Minibinder variants against a BrnT family toxin

The target is a BrnT family toxin from Cyanophyceae, or possibly one domain of it. The site spans helical, strand and loop residues, many of them hydrophobic.

Target sequence: MSYLNNVTFFDSVTVFADPYLLIADDTKHSQTEKREQAIGEAESGKILVVVFTRRANSIRIISARPANKKERKLYAQRTTK

Starting minibinder, 88 residues: EPNYEMKGDPDKMSPEDLLLDMAWLILEFLKARKEGNKREMRRVRRAFIKKSRKNIKALRKARKDDPESYRGAQRLRRRFIKIVRQRQ

This is the structural model for those sequences.
Amino acid sequence: MSYLNNVTFFDSVTVFADPYLLIADDTKHSQTEKREQAIGEAESGKILVVVFTRRANSIRIISARPANKKERKLYAQRTTK
Amino acid sequence: EPNYEMKGDPDKMSPEDLLLDMAWLILEFLKARKEGNKREMRRVRRAFIKKSRKNIKALRKARKDDPESYRGAQRLRRRFIKIVRQRQ
Repeated sequence: MSYLNNVTFFDSVTVFADPYLLIADDTKHSQTEKREQAIGEAESGKILVVVFTRRANSIRIISARPANKKERKLYAQRTTK
Repeated sequence: EPNYEMKGDPDKMSPEDLLLDMAWLILEFLKARKEGNKREMRRVRRAFIKKSRKNIKALRKARKDDPESYRGAQRLRRRFIKIVRQRQ
């Protein structure tokens, strides 16, 4: 499991607890494994991008990092009133 | 139809896998809701309730060594409750 900028597994998995979660296909996927990315607010309050894949009866987190400025703006559009 | 039954003994599963099981079911519920598949939504809701109780019980036993995983599971459960209460 890959982490950047002190992003932990705990913070990464709590992204899926965000009611405003964004899910998109990850264009860097391999031929043998479809990858997706989740953009959301972790328990720490950080907006993270979590790359994951779906398995038969689970998910696997491949990597996680803080969202950049453009990604935070995209995320903020979903949380406006 | 995905098999939502427990795959093994939660007391023998890693904290990471216990949390990922719950996160997976949240994603499956959101997929079923996007598809308008109310039967699947009910199946996933039922499975999440059963799995979260067992997984949180297992994490509670280990919380002195890993309190963050226990808190993460409670947050995932709270998220699911909010999702279920949202209108479609």

All structures and outcomes here are model predictions, untested by experiment.

Initially, binder helix 1 sets L19 against target F9 and V13, L20 against F9, I59 and I61, W24 against N57, S58 and I59, and L27 against F16, F52 and I59. Helix 3 adds E68, R75, L76 and R79. Mutations always refer to the binder.

L19V+L27A+L76Q underperforms the start by a wide margin in silico. No reliable pose emerges. All three leucines covered hydrophobic target surface, with L76 on F16 and A17, so smaller or polar replacements plausibly bury too little.

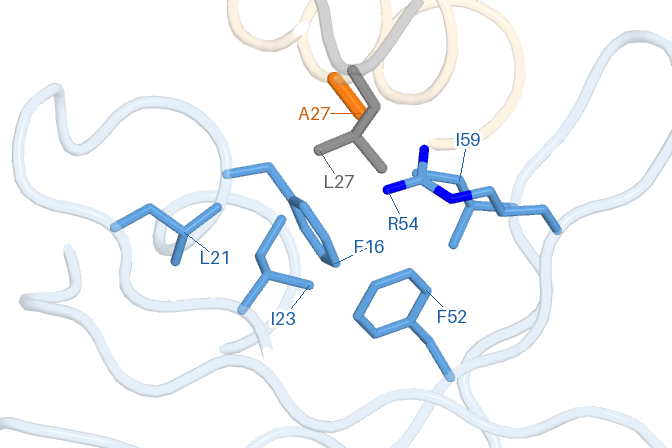
L27A near target F16, F52 and I59, with the old side chain gray, the new one orange and target residues blue. These views use one predicted model apiece and draw its polar contacts as dashes; some don't hold up in repeat predictions, and the text doesn't count them.

L20F+D21E+L76R underperforms the start. Binder F20 adds target V13 and E21 grazes N57 and S58, but R76 leaves target F16 and A17 for F10. The pose shifts, and binder K7 loses its hydrogen bond to the target N57 backbone. A charge may suit the nonpolar surroundings of position 76 poorly.

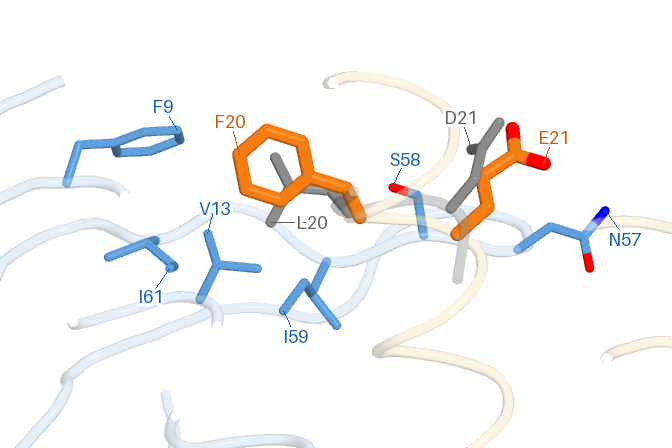
L20F+D21E with target F9, V13, N57, S58, I59 and I61.

L19E+W24M+R75K+R79E underperforms heavily, and the binder cannot be placed with confidence. Binder R75 had paired with target E43, while R79 hydrogen-bonded to the target backbone at A17 and D18. Glutamate cannot donate those bonds, and at position 19 it replaces a hydrophobic contact with a charge. Either could contribute.

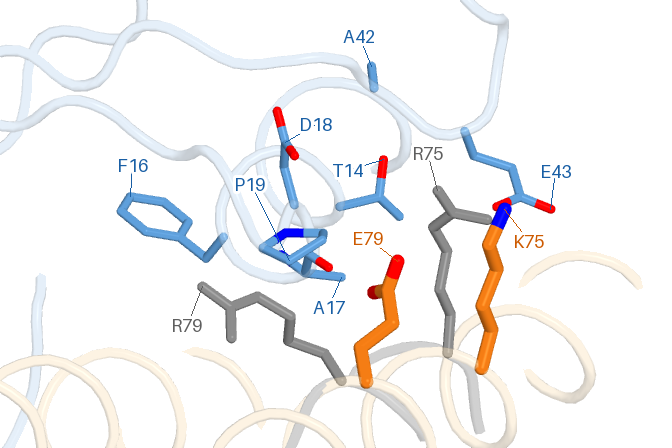
R79E+R75K laid onto the earlier pose, near target A17, D18 and E43.

E68L comes out about level with the start and is not kept. Leucine rests against target F10 as glutamate did, so extra hydrophobicity here seems to add little.

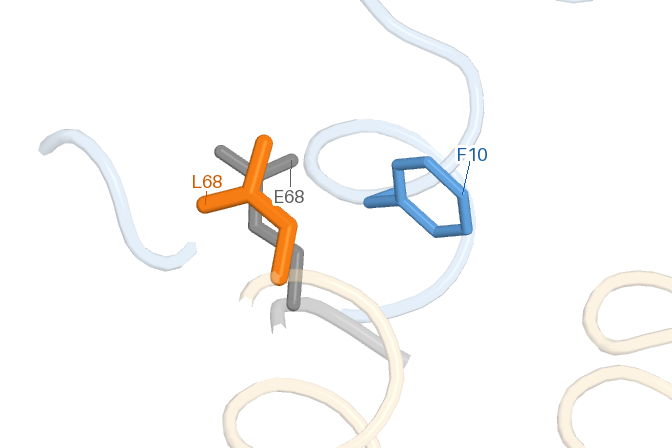
E68L beside target F10.

L27F outperforms the start in silico and becomes the best design so far. The ring keeps target F16 and trades F52 and I59 for L21 and I23. The pose shifts, bringing binder I26 onto target A17 and binder L30 onto A17 and P19. This broader hydrophobic coverage probably outweighs the loss of binder K7's hydrogen bond.

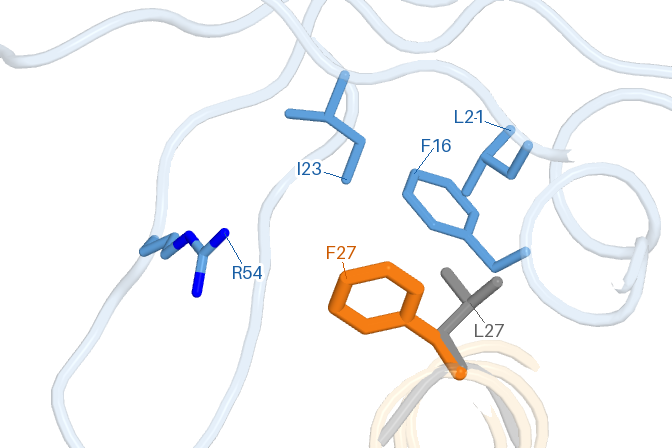
L27F with target F16, L21, I23 and R54, the old binder laid onto the new pose.

E16Q+L30Q+E68P+L76R greatly underperforms the best design so far. It yields no dependable pose. Binder L30, on target A17 and P19, and L76, now on target F10, both turn polar, while proline may distort helix 3. Their effects cannot be separated.

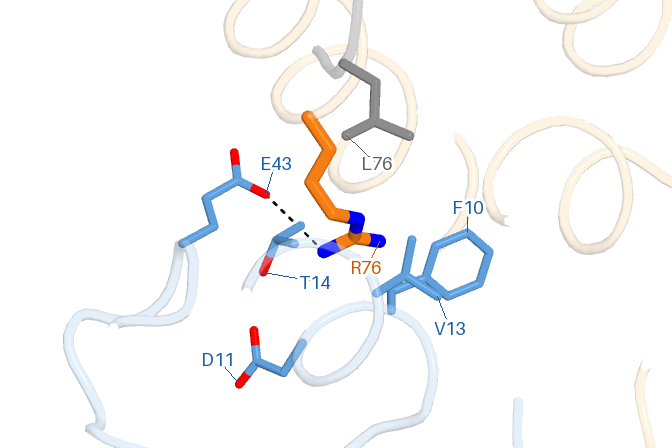
L76R near target F10, V13, T14 and E43.

With E16R+D21E+I49L, the variant outperforms the best design so far, and all three mutations are carried forward. Binder R16 lies against target F9 as glutamate did, E21 skims target N57 and S58, and L49 in helix 2 has no lasting target contact. Target I59 passes from binder L20 to F27. The contacts do not clearly explain the gain.

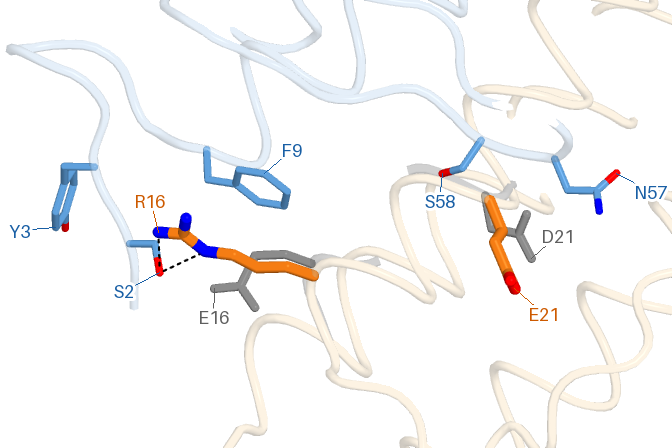
E16R+D21E with target F9, N57 and S58.

N3Q+L20Y+W24F underperforms in silico. Binder Y20 gains a hydrogen bond to the target I61 backbone, F24 retains the partners of tryptophan, and loop residue Q3 loses a faint contact with target N57. Binder F27 leaves target I59. The cause is unclear, though this variant and the one carrying L20F together hint that leucine fits position 20 better than a ring.

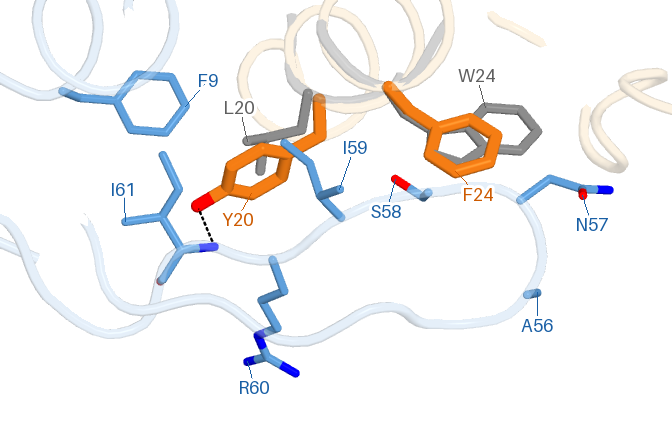
L20Y+W24F with target F9 and N57 through I61.

E21D+F27L+E28Q+R79H underperforms by a large margin. Binder L27 returns to target F16, F52 and I59, while binder I26 and L30 come away from the target's A17 and P19 patch. H79 still reaches target A17, and positions 21 and 28 stay marginal. Uncovering that patch may account for part of the drop.

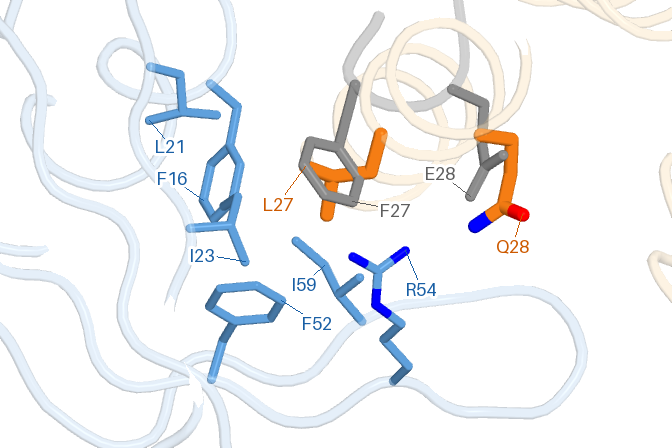
F27L+E28Q near target F16, F52, R54 and I59.

R16E+W24Y+F27L+K34E roughly ties with the best design so far and is not adopted. Positions 16 and 24 keep their partners, L27 meets target I23, F52 and R54, and E34 loses lysine's hydrogen bond to the target L21 backbone. A new salt bridge from binder E28 to target R54 and the return of binder L20 to target I59 may compensate.

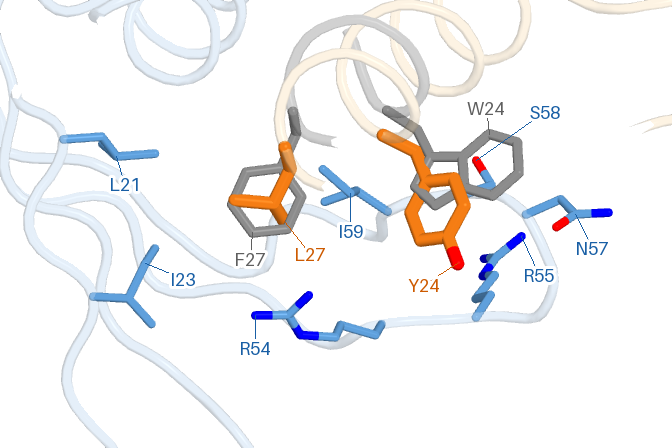
F27L+W24Y near target I23, R54, N57, S58 and I59.

L30W+G72W+R79V underperforms. Binder W30 hydrogen-bonds to the target F16 backbone, and W72 spreads over target F10, T14 and E43. However, binder R75 and L76 lose F10, and V79 hardly reaches target A17. The added bulk seems to displace existing interactions.

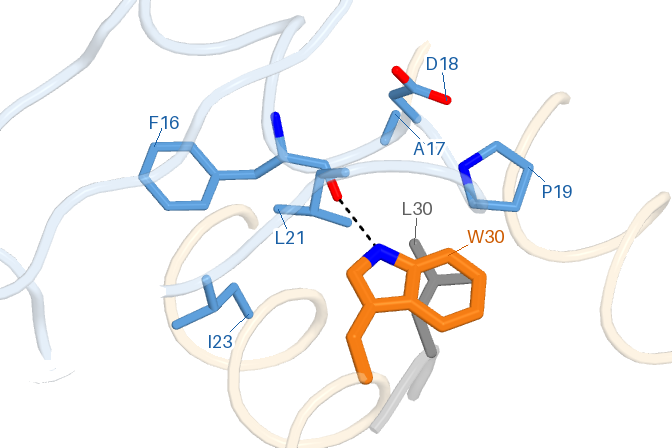
L30W among target F16, D18, P19 and L21.

F27I underperforms the best design so far in silico. Isoleucine gains target F52 but gives up L21 and R54. Binder L30 leaves target A17 and P19, and K34 loses its backbone partner. A shorter, beta-branched side chain, also less favorable in a helix, apparently holds this end of helix 1 less well against the target.

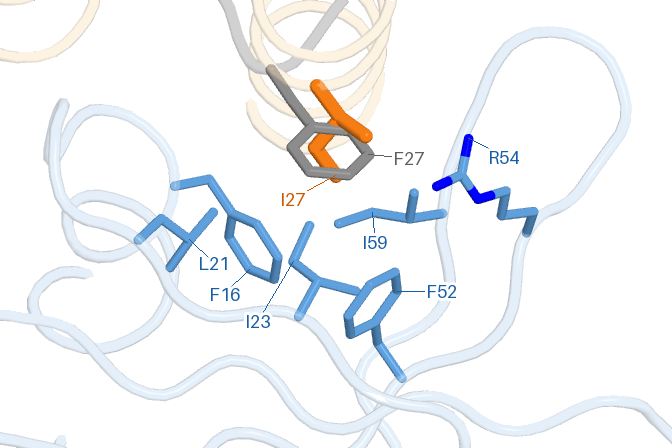
F27I with target F16, L21, I23, F52, R54 and I59.

R16W+K31W+G72L strongly underperforms. Binder W16 covers target F9 and F10, L72 also meets F10, and W31 reaches target K28. The pose moves, separating binder L19 from target F9, F27 from I59, and R75 from F10. Together, the large side chains may push the helices out of their earlier fit.

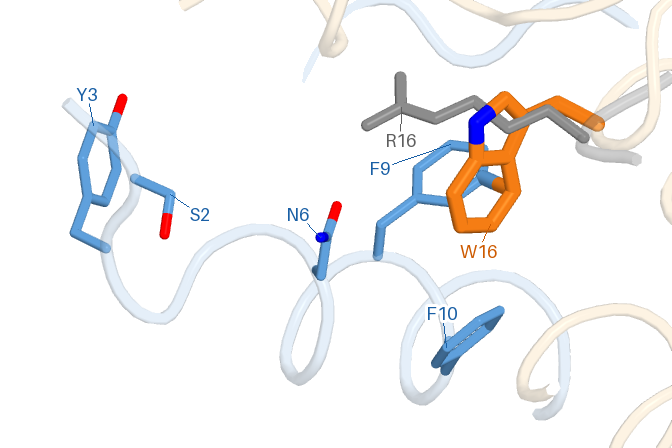
R16W near target Y3, N6, F9 and F10.

E5D+W24Y+F27L+K31E outperforms the best design so far in silico and replaces it. Binder K31 had put a positive charge near target R54, whereas E31 forms a salt bridge with it. Y24 keeps target N57, S58 and I59, L27 sits against target F16, I23 and F52, and loop residue D5 stays off the interface. Since W24Y+F27L also appeared in a variant that only tied, the charge reversal is the likeliest cause, although it is not isolated.

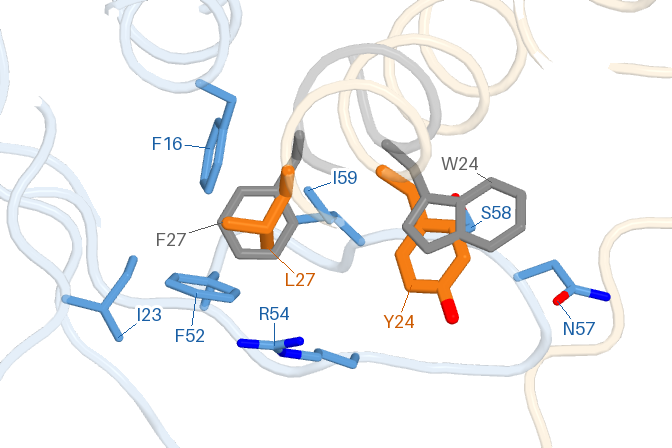
F27L+W24Y with target F16, I23, F52 and N57 through I59.

E31D underperforms that design. The salt bridge to target R54 survives, and binder E28 joins in, but binder L27 loses target I23 and L30 loses P19. Aspartate's shorter reach may preserve the charge pair at the expense of nearby packing.

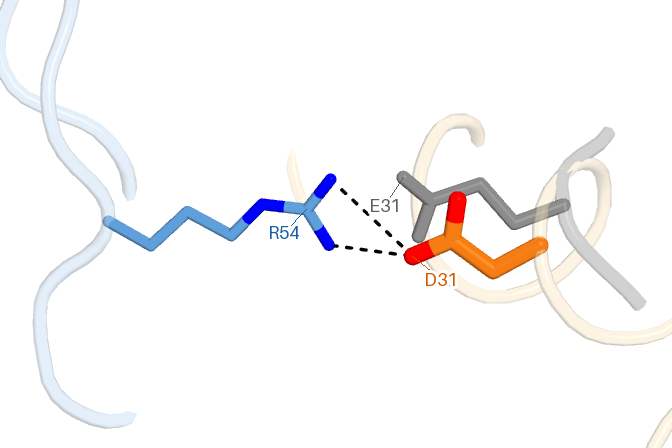
E31D beside target R54.

S14A makes essentially no difference in silico and is not retained. Neither serine nor alanine at this loop position contacts the target consistently.

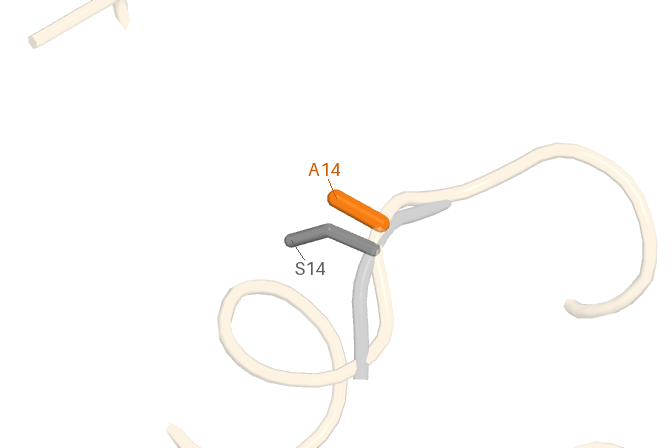
S14A, with no target residue close enough to draw.

I26A+G72Y+R79K underperforms sharply. Binder A26 loses target A17, Y72 meets target F10, and K79 keeps A17 but lacks arginine's salt bridge to target E43. Despite gains elsewhere, binder L19, L20 and L27 lose target F9, I59 and F16 respectively, suggesting that helix 1 is less well seated.

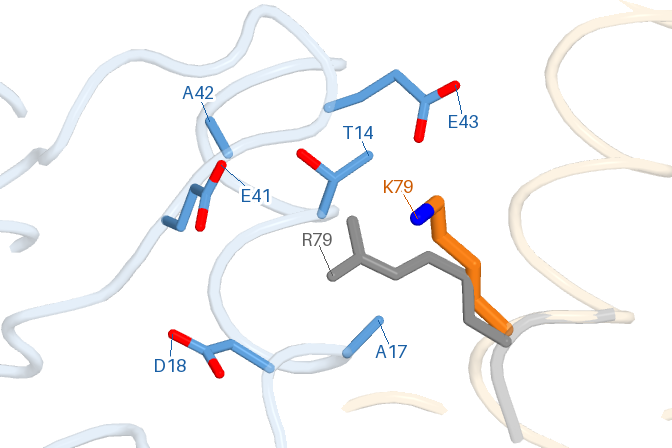
R79K near target A17, D18 and E43.

The best design overall carries E5D+E16R+D21E+W24Y+K31E+I49L, with position 27 back at leucine. It far outperforms the start in silico, and its interface is predicted with confidence.

Final sequence: EPNYDMKGDPDKMSPRDLLLEMAYLILEFLEARKEGNKREMRRVRRAFLKKSRKNIKALRKARKDDPESYRGAQRLRRRFIKIVRQRQ

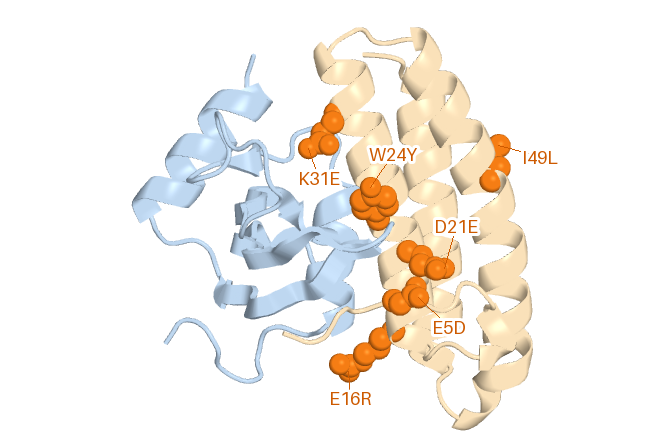
The final complex, with the target pale blue, the binder pale orange and side chains that differ from the start as orange spheres.

The predictions favor a continuous hydrophobic face on binder helix 1: L19 and L20 on target F9, L20 also on I59 and I61, A23 on F16, I26 on A17, and L30 on P19 and L21. Binder position 24 takes tyrosine or tryptophan along target N57 through I59. Position 27 suits phenylalanine or leucine near target F16 and I23. Phenylalanine wins the single-mutation comparisons, while leucine serves alongside Y24 and E31.

At the edges, the models favor glutamate at binder position 31 opposite target R54, leucine at 76 over target V13 and T14, and arginine at 79 reaching target A17 and E43. They disfavor isoleucine at 27 and aspartate at 31. Less certainly, because the mutations came in groups, they argue against shrinking the hydrophobic contact residues or making them polar, placing a ring at 20, adding bulk at 72, and replacing R79.